The target is a polysaccharide deacetylase from Luteimonas sp. FCS-9, possibly a single domain of it.

Target sequence: MLAERGYTLAASTIDTSDYLFDRAYGRSLAAGDGALQRRIEDAYIAHSPAQIAYYADLNRRVVGRDVPAIMLLHVNRLNAATMDRLLAVFQEMEYRFVALAEAQADPAYATPPAFSTAYGPMWGYRWARERGIRVDGRQEPVPPAWIGPYADSGAMD

Starting minibinder: SRYVAIQLTSKELIKAGISSLPAAEESLKIYKKILEKMTDLSEDEKQEQFNLFEKQVRKVLERYN

Predicted starting complex, target first:
Amino acid sequence: MLAERGYTLAASTIDTSDYLFDRAYGRSLAAGDGALQRRIEDAYIAHSPAQIAYYADLNRRVVGRDVPAIMLLHVNRLNAATMDRLLAVFQEMEYRFVALAEAQADPAYATPPAFSTAYGPMWGYRWARERGIRVDGRQEPVPPAWIGPYADSGAMD
Amino acid sequence: SRYVAIQLTSKELIKAGISSLPAAEESLKIYKKILEKMTDLSEDEKQEQFNLFEKQVRKVLERYN
Repeated sequence: MLAERGYTLAASTIDTSDYLFDRAYGRSLAAGDGALQRRIEDAYIAHSPAQIAYYADLNRRVVGRDVPAIMLLHVNRLNAATMDRLLAVFQEMEYRFVALAEAQADPAYATPPAFSTAYGPMWGYRWARERGIRVDGRQEPVPPAWIGPYADSGAMD
Repeated sequence: SRYVAIQLTSKELIKAGISSLPAAEESLKIYKKILEKMTDLSEDEKQEQFNLFEKQVRKVLERYN
């Protein structure tokens, strides 16, 4: 297991909503709707730069410097189909890819934040609460409005 | 000056359904693409990281198949 190498596997500082987009993607695959599949892929990739930039700003504000980002990536069909495009987004934003252990070695990750927040598990929000830094999680970019309802429509079957 | 690491965990491997050979193969493919972008690692270091990940994927696959 990756954890047996001493990694701190709970630390995450970037979220692109891949879980939500993948729920929608799974429904489009089940429906056999190729055009919708491409729309969801395109929407996911189009959403990613704003999310990456949002978390980069949040993390810098709460830490007081740039910090190596840690993106929690689900191994799912959406990411399998779009991985090259997602990695290209990071490269276009001038990110360099590093090993997880190297990112986790940054002092910012040495002590897990004590608190959770209503804005989710990303450590930037938890750091903000712990340090008394005011952030408004409603400023986080949101996926296209149709993604959520479409992703959830299968729950009625 | 901007750095990113991709976190794949044993919990995420199980959650992603790496309980079948096709899912395991896709996970290896994804990780290989991530390693190819790590320009600070030598080819030997990349191979070592891949071998460690592949071993973890095999352990998960054996456990659930």

All structures and outcomes here are computed predictions, with no experimental measurement behind them.

## Step 1: Y3→I

Y3, on the binder's strand, lies against target P68, R96 and V98 and pairs its backbone with target A69. Isoleucine ranks higher, and the variant becomes the incumbent, the design on which further substitutions are made. I3 keeps the same partners, while binder I6 gains target F97. The preference of β-branched residues for strands may explain the gain.

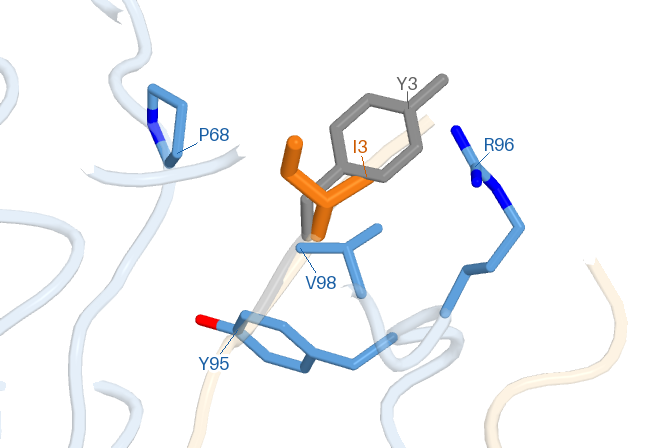
Y3→I beside target P68, Y95, R96 and V98, with the old side chain gray, the new one orange and target residues blue. Throughout, dashed lines are the polar contacts of just the one model drawn; only those that persist from model to model count as bonds in the text.

## Step 2: I3→W + V4→M + Q7→M

Along the strand, I3 touches target P68, R96 and V98, V4 sits among target A69, F90, Y95 and F97, and Q7 hydrogen-bonds to target S12 and the A11 backbone. The variant comes out far behind in the prediction. W3 and M4 add target E102 and M71 respectively, but M7 loses glutamine's side-chain hydrogen bonds. Either that loss or crowding could be responsible.

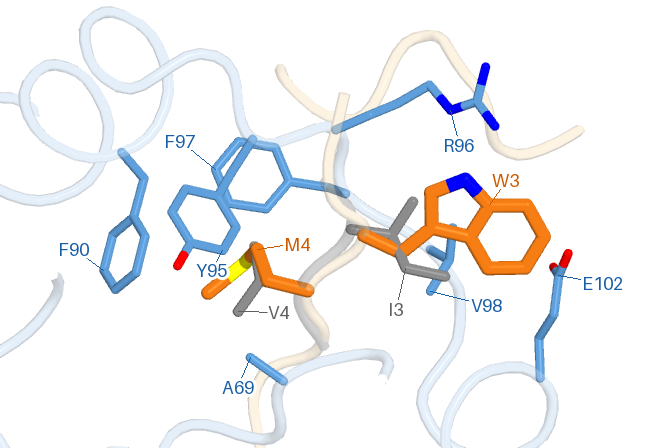
I3→W and V4→M with target A69, F90, Y95, F97 and E102.

## Step 3: R2→K + S19→P

R2, just before the strand, touches target Y95 and pairs with the target R96 backbone; loop residue S19 has no lasting partner. By the model, the variant is more likely to bind, and both substitutions are kept. K2 adds target E94 and a hydrogen bond to the target M93 backbone. P19 stays unengaged but may stiffen its loop, so either change could contribute.

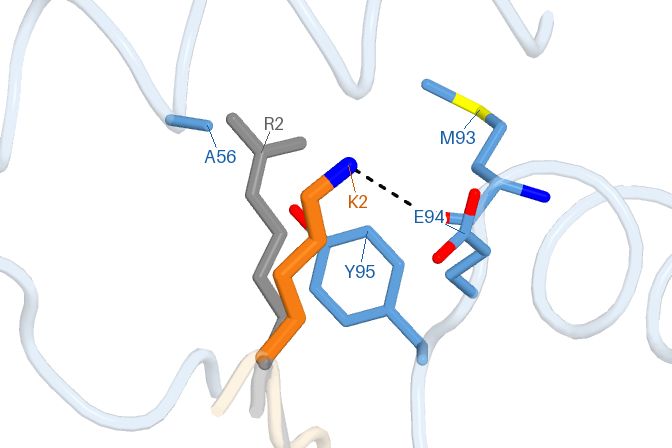
R2→K near target M93, E94 and Y95.

## Step 4: Q7→Y + E12→M

Q7 hydrogen-bonds to the target A11 backbone, and E12, in the first helix, rests against target H74. This pair is predicted to be severely damaging. The tyrosine meets target A10 and L72, and the methionine adds target Y19, but the bond to A11 disappears. As in step 2, a polar side chain at binder position 7 may matter, though neither step isolates it.

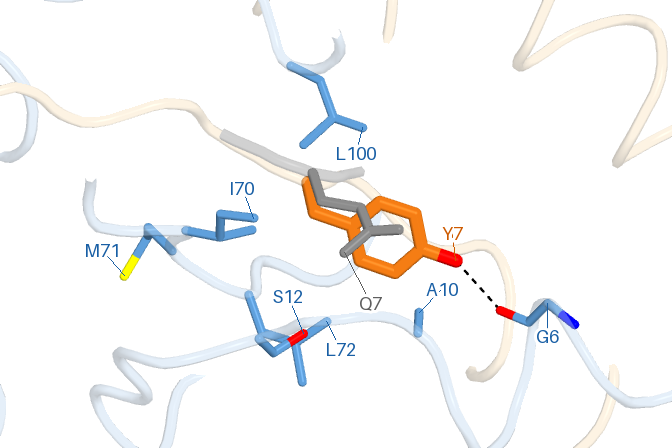
Q7→Y among target A10, S12, L72 and L100.

## Step 5: M38→E

M38, in the loop after the second helix, covers target F97, V98 and A99. With glutamate, the design ranks far lower. The binder moves, E38 forms a salt bridge with target R77, and binder I30 leaves target A80 and M83. A charge probably suits the original nonpolar patch poorly, and the new ion pair does not appear to compensate.

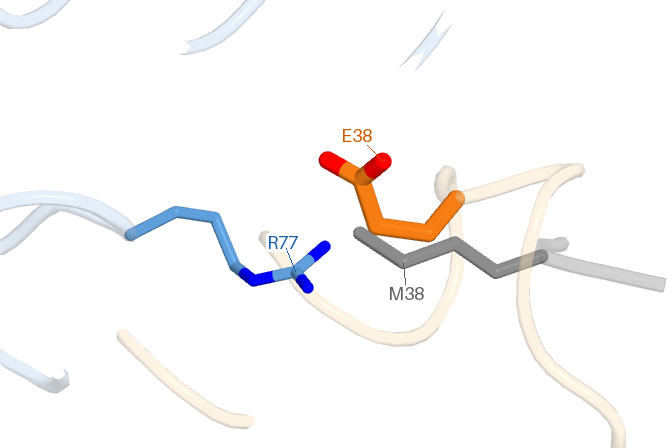
M38→E and target R77, with the old binder overlaid on the new pose.

## Step 6: Q56→W

Q56, in the third helix, only grazes target M1 and L2. The model makes the tryptophan variant much less likely to bind. W56 finds no stable partner, while binder I34 loses target M83 and binder D40 loses its packing against target R96. The bulky ring may disturb the fit indirectly.

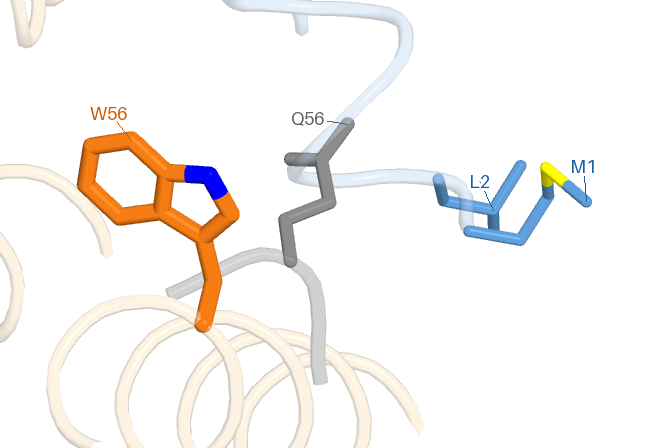
Q56→W near target M1 and L2.

## Step 7: Y64→I

Y64, in the binder's tail, makes no persistent contact with the target. Isoleucine comes out behind in the prediction and is not kept. It too lacks a partner, and binder D40 no longer rests against target R96. The contacts offer little explanation.

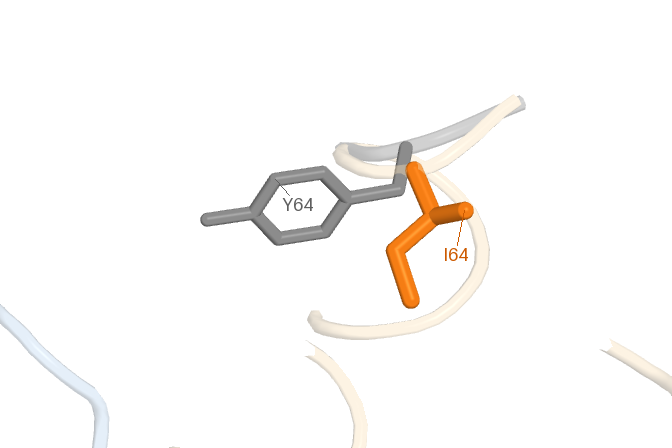
Y64→I, with the old binder overlaid on the new pose and no target residue near enough to draw.

## Step 8: Q56→M

Methionine replaces Q56 at its glancing contact with target M1 and L2. The result ranks far below the incumbent. M56 does settle against target L2 and E4, but binder D40 again loses its packing with target R96. Since two hydrophobic replacements fare badly, glutamine's polarity may matter in a way its contacts do not reveal.

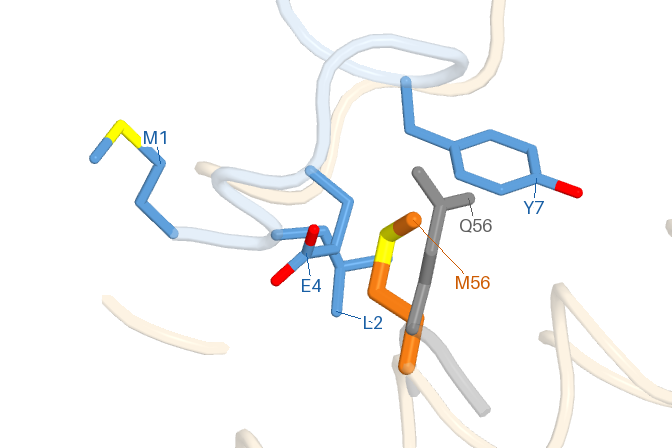
Q56→M with target M1, L2, E4 and Y7.

## Step 9: K11→R + I14→F + S27→D

In the first helix, K11 brushes target Y7 and I14 touches target R5; in the second, S27 meets target V75. The combination is predicted to be advantageous and becomes the incumbent. The binder repositions, with R11 hydrogen-bonding to target Y19 and touching H74, F14 against target Y7, and D27 still at target V75. Arginine's reach and the aromatic pairing are plausible contributors, but their shares cannot be separated.

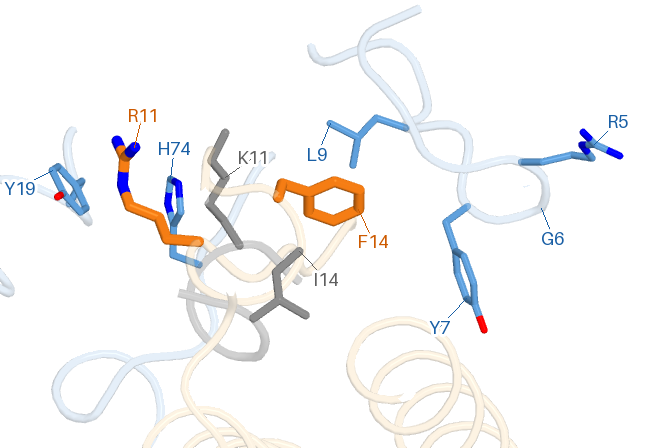
K11→R and I14→F with target R5, Y7, Y19 and H74.

## Step 10: I34→F + D40→E

I34, in the second helix, nestles among target V75, N79, A80 and M83, while loop residue D40 touches target F97. Binding becomes much less likely, by the model. The binder changes position, and neither new residue holds a target contact. Phenylalanine may be too large for the site, although the longer acid could share the blame.

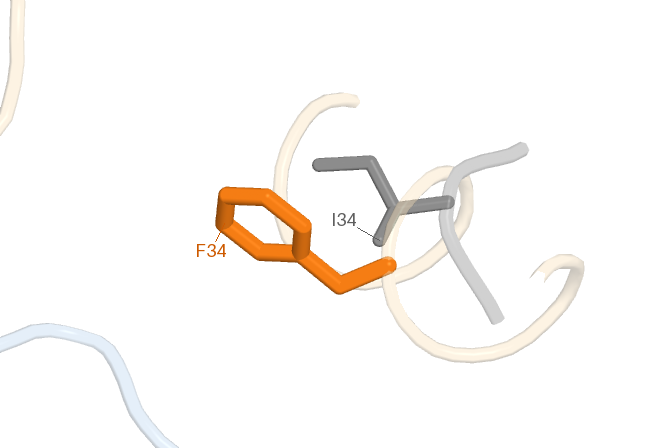
I34→F, with the old binder overlaid on the new pose and no target residue within drawing range.

## Step 11: T9→S + R63→Y

Strand residue T9 touches target L72 and H74, and R63, in the third helix, forms a salt bridge with target E4. The prediction puts this variant far behind. S9 retains backbone pairing with target L73 and V75 but loses the packing, while Y63 trades the salt bridge for contact with target L2. The missing methyl group and the missing charge are both candidate causes.

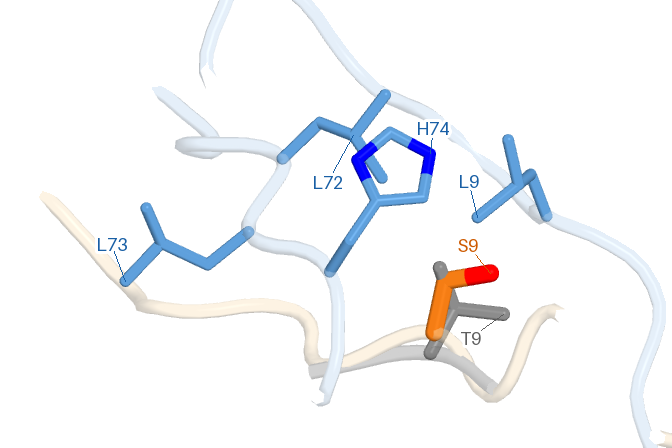
T9→S beside target L72, L73 and H74.

## Step 12: V4→L + K37→A + Q56→E

V4 occupies the pocket of target A69, F90, Y95 and F97. K37, in the second helix, hydrogen-bonds to the target backbone at A80 and A81, and Q56 contacts target Y7. Together the substitutions rank far lower. L4 keeps valine's partners, A37 exchanges the hydrogen bonds for contact with target M83, and E56 disengages. The helical losses may explain this, but a poor leucine fit remains possible.

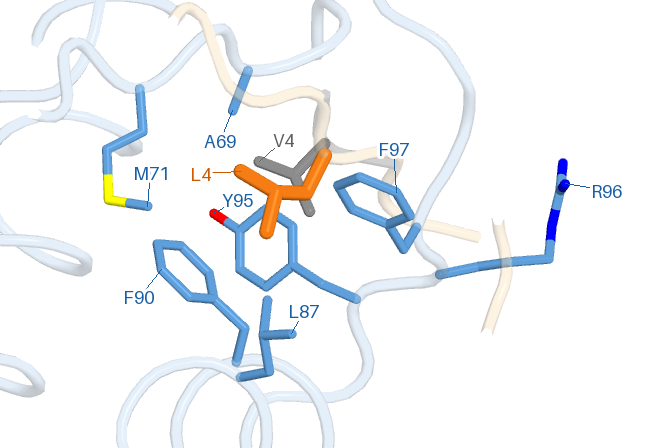
V4→L among target A69, F90, Y95 and F97.

## Step 13: I3→E

I3 still lies against target P68, R96 and V98. Glutamate is predicted to be tolerated, ranking about level, and the incumbent keeps isoleucine. E3 preserves those contacts and adds a salt bridge with target R96, but approaches target E102. Attraction and repulsion may roughly cancel.

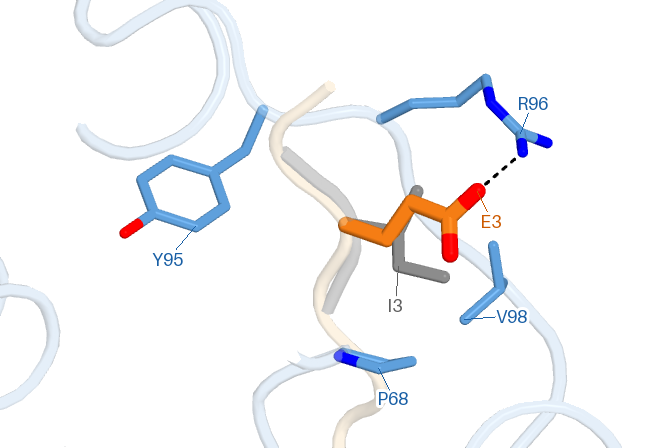
I3→E beside target P68, Y95, R96 and V98.

## Step 14: I30→Y + M38→L

I30, in the second helix, touches target V75, N76 and R77, and M38 now meets target M83. In the prediction, the pair is strongly damaging. Y30 hydrogen-bonds to the target backbone at N79 and A80, and L38 reaches target L87 and F97. However, binder I34 loses target V75 and N79, suggesting that the tyrosine gains contacts at its neighbor's expense.

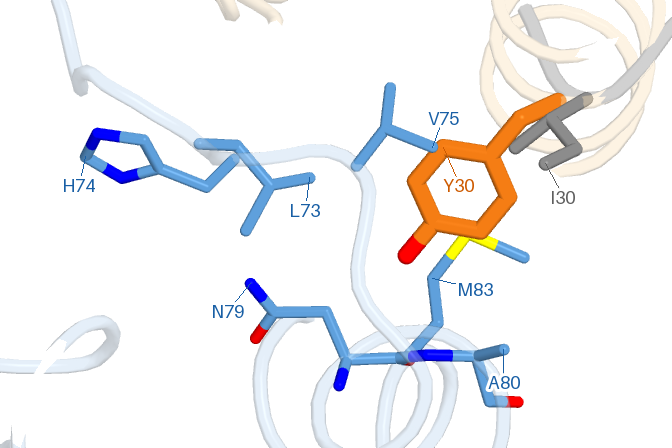
I30→Y with target V75, N79 and A80, the old binder overlaid on the new pose.

## Step 15: Y64→I

Y64 still has no lasting target partner, and the substitution from step 7 recurs on an incumbent that now carries the step 9 changes. It ranks far higher and is kept. The binder reseats itself, with I64 against target F97 and V98, its third helix along target A80, M83 and D84, and its second helix beside target L2 and R5. The intervening substitutions probably make this arrangement accessible, giving isoleucine a nonpolar site it previously lacked.

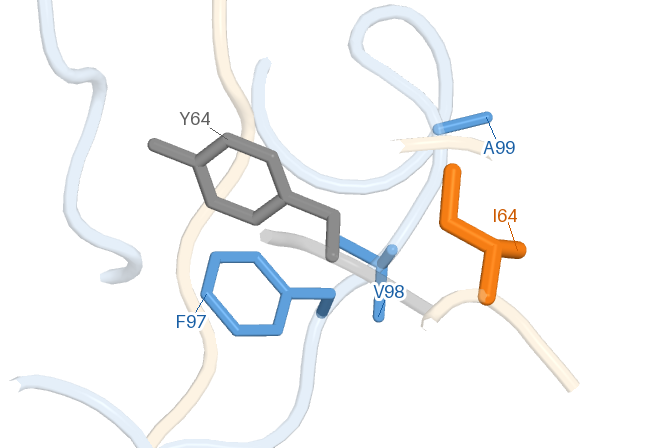
Y64→I with target F97, V98 and A99, the old binder overlaid on the new pose.

## Step 16: I64→L

I64, resting on target F97 and V98, is exchanged for its isomer. The leucine variant is far less likely to bind, by the model. L64 holds no target contact, the binder moves, and binder P19 leaves target A10. With size and hydrophobicity nearly unchanged, this arrangement seems to depend on where the side chain branches.

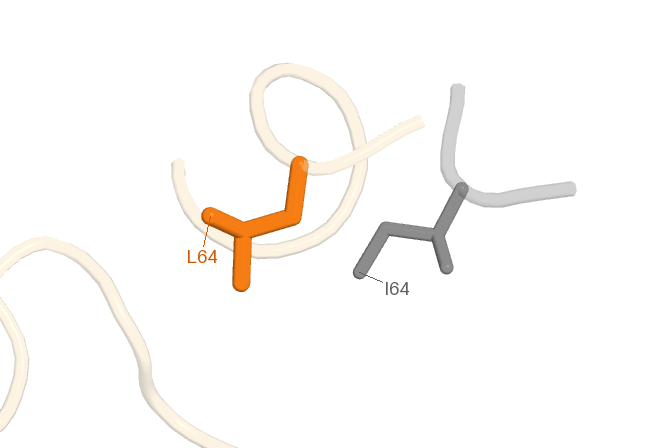
I64→L, with the old binder overlaid on the new pose and no target residue close enough to show.

## What the predictions favor

The best design is that of step 15, which ranks far above the start and carries R2→K + Y3→I + K11→R + I14→F + S19→P + S27→D + Y64→I.

Final sequence: SKIVAIQLTSRELFKAGIPSLPAAEEDLKIYKKILEKMTDLSEDEKQEQFNLFEKQVRKVLERIN

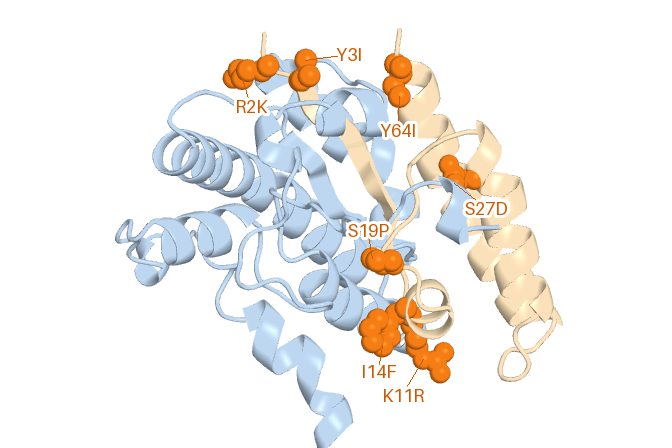
The final complex, with the target pale blue, the binder pale orange and side chains that differ from the start as orange spheres.

The predictions favor an extended binder segment, positions 2 to 9, whose backbone pairs with target A69, M71, L73 and V75 on one side and R96 and V98 on the other. Binder V4 and I6 supply aliphatic side chains to the nonpolar surface around target F97, Q7 supplies a hydrogen-bonding amide, and T9 fits against target L72 and H74. Every replacement at positions 4, 7 and 9 ranks far lower, though always alongside other substitutions. Position 3 is more permissive, preferring isoleucine to tyrosine and accepting glutamate.

Beyond the strand, the favored arrangement matches charges: binder E26 and D27 face target R5, while binder K59 and R63 face target D84. It also uses a neutral, polar glutamine at binder position 56, bonded to the target backbone at H74 and N76, and a β-branched isoleucine at position 64 against target F97 and V98.

The predictions argue against tryptophan or methionine at binder position 56, leucine at 64 and glutamate at 38, each in the setting where it is tried. Extra contacts alone are a poor guide, and because the helices can settle in different places, a substitution that ranks lower on one incumbent can rank far higher on another.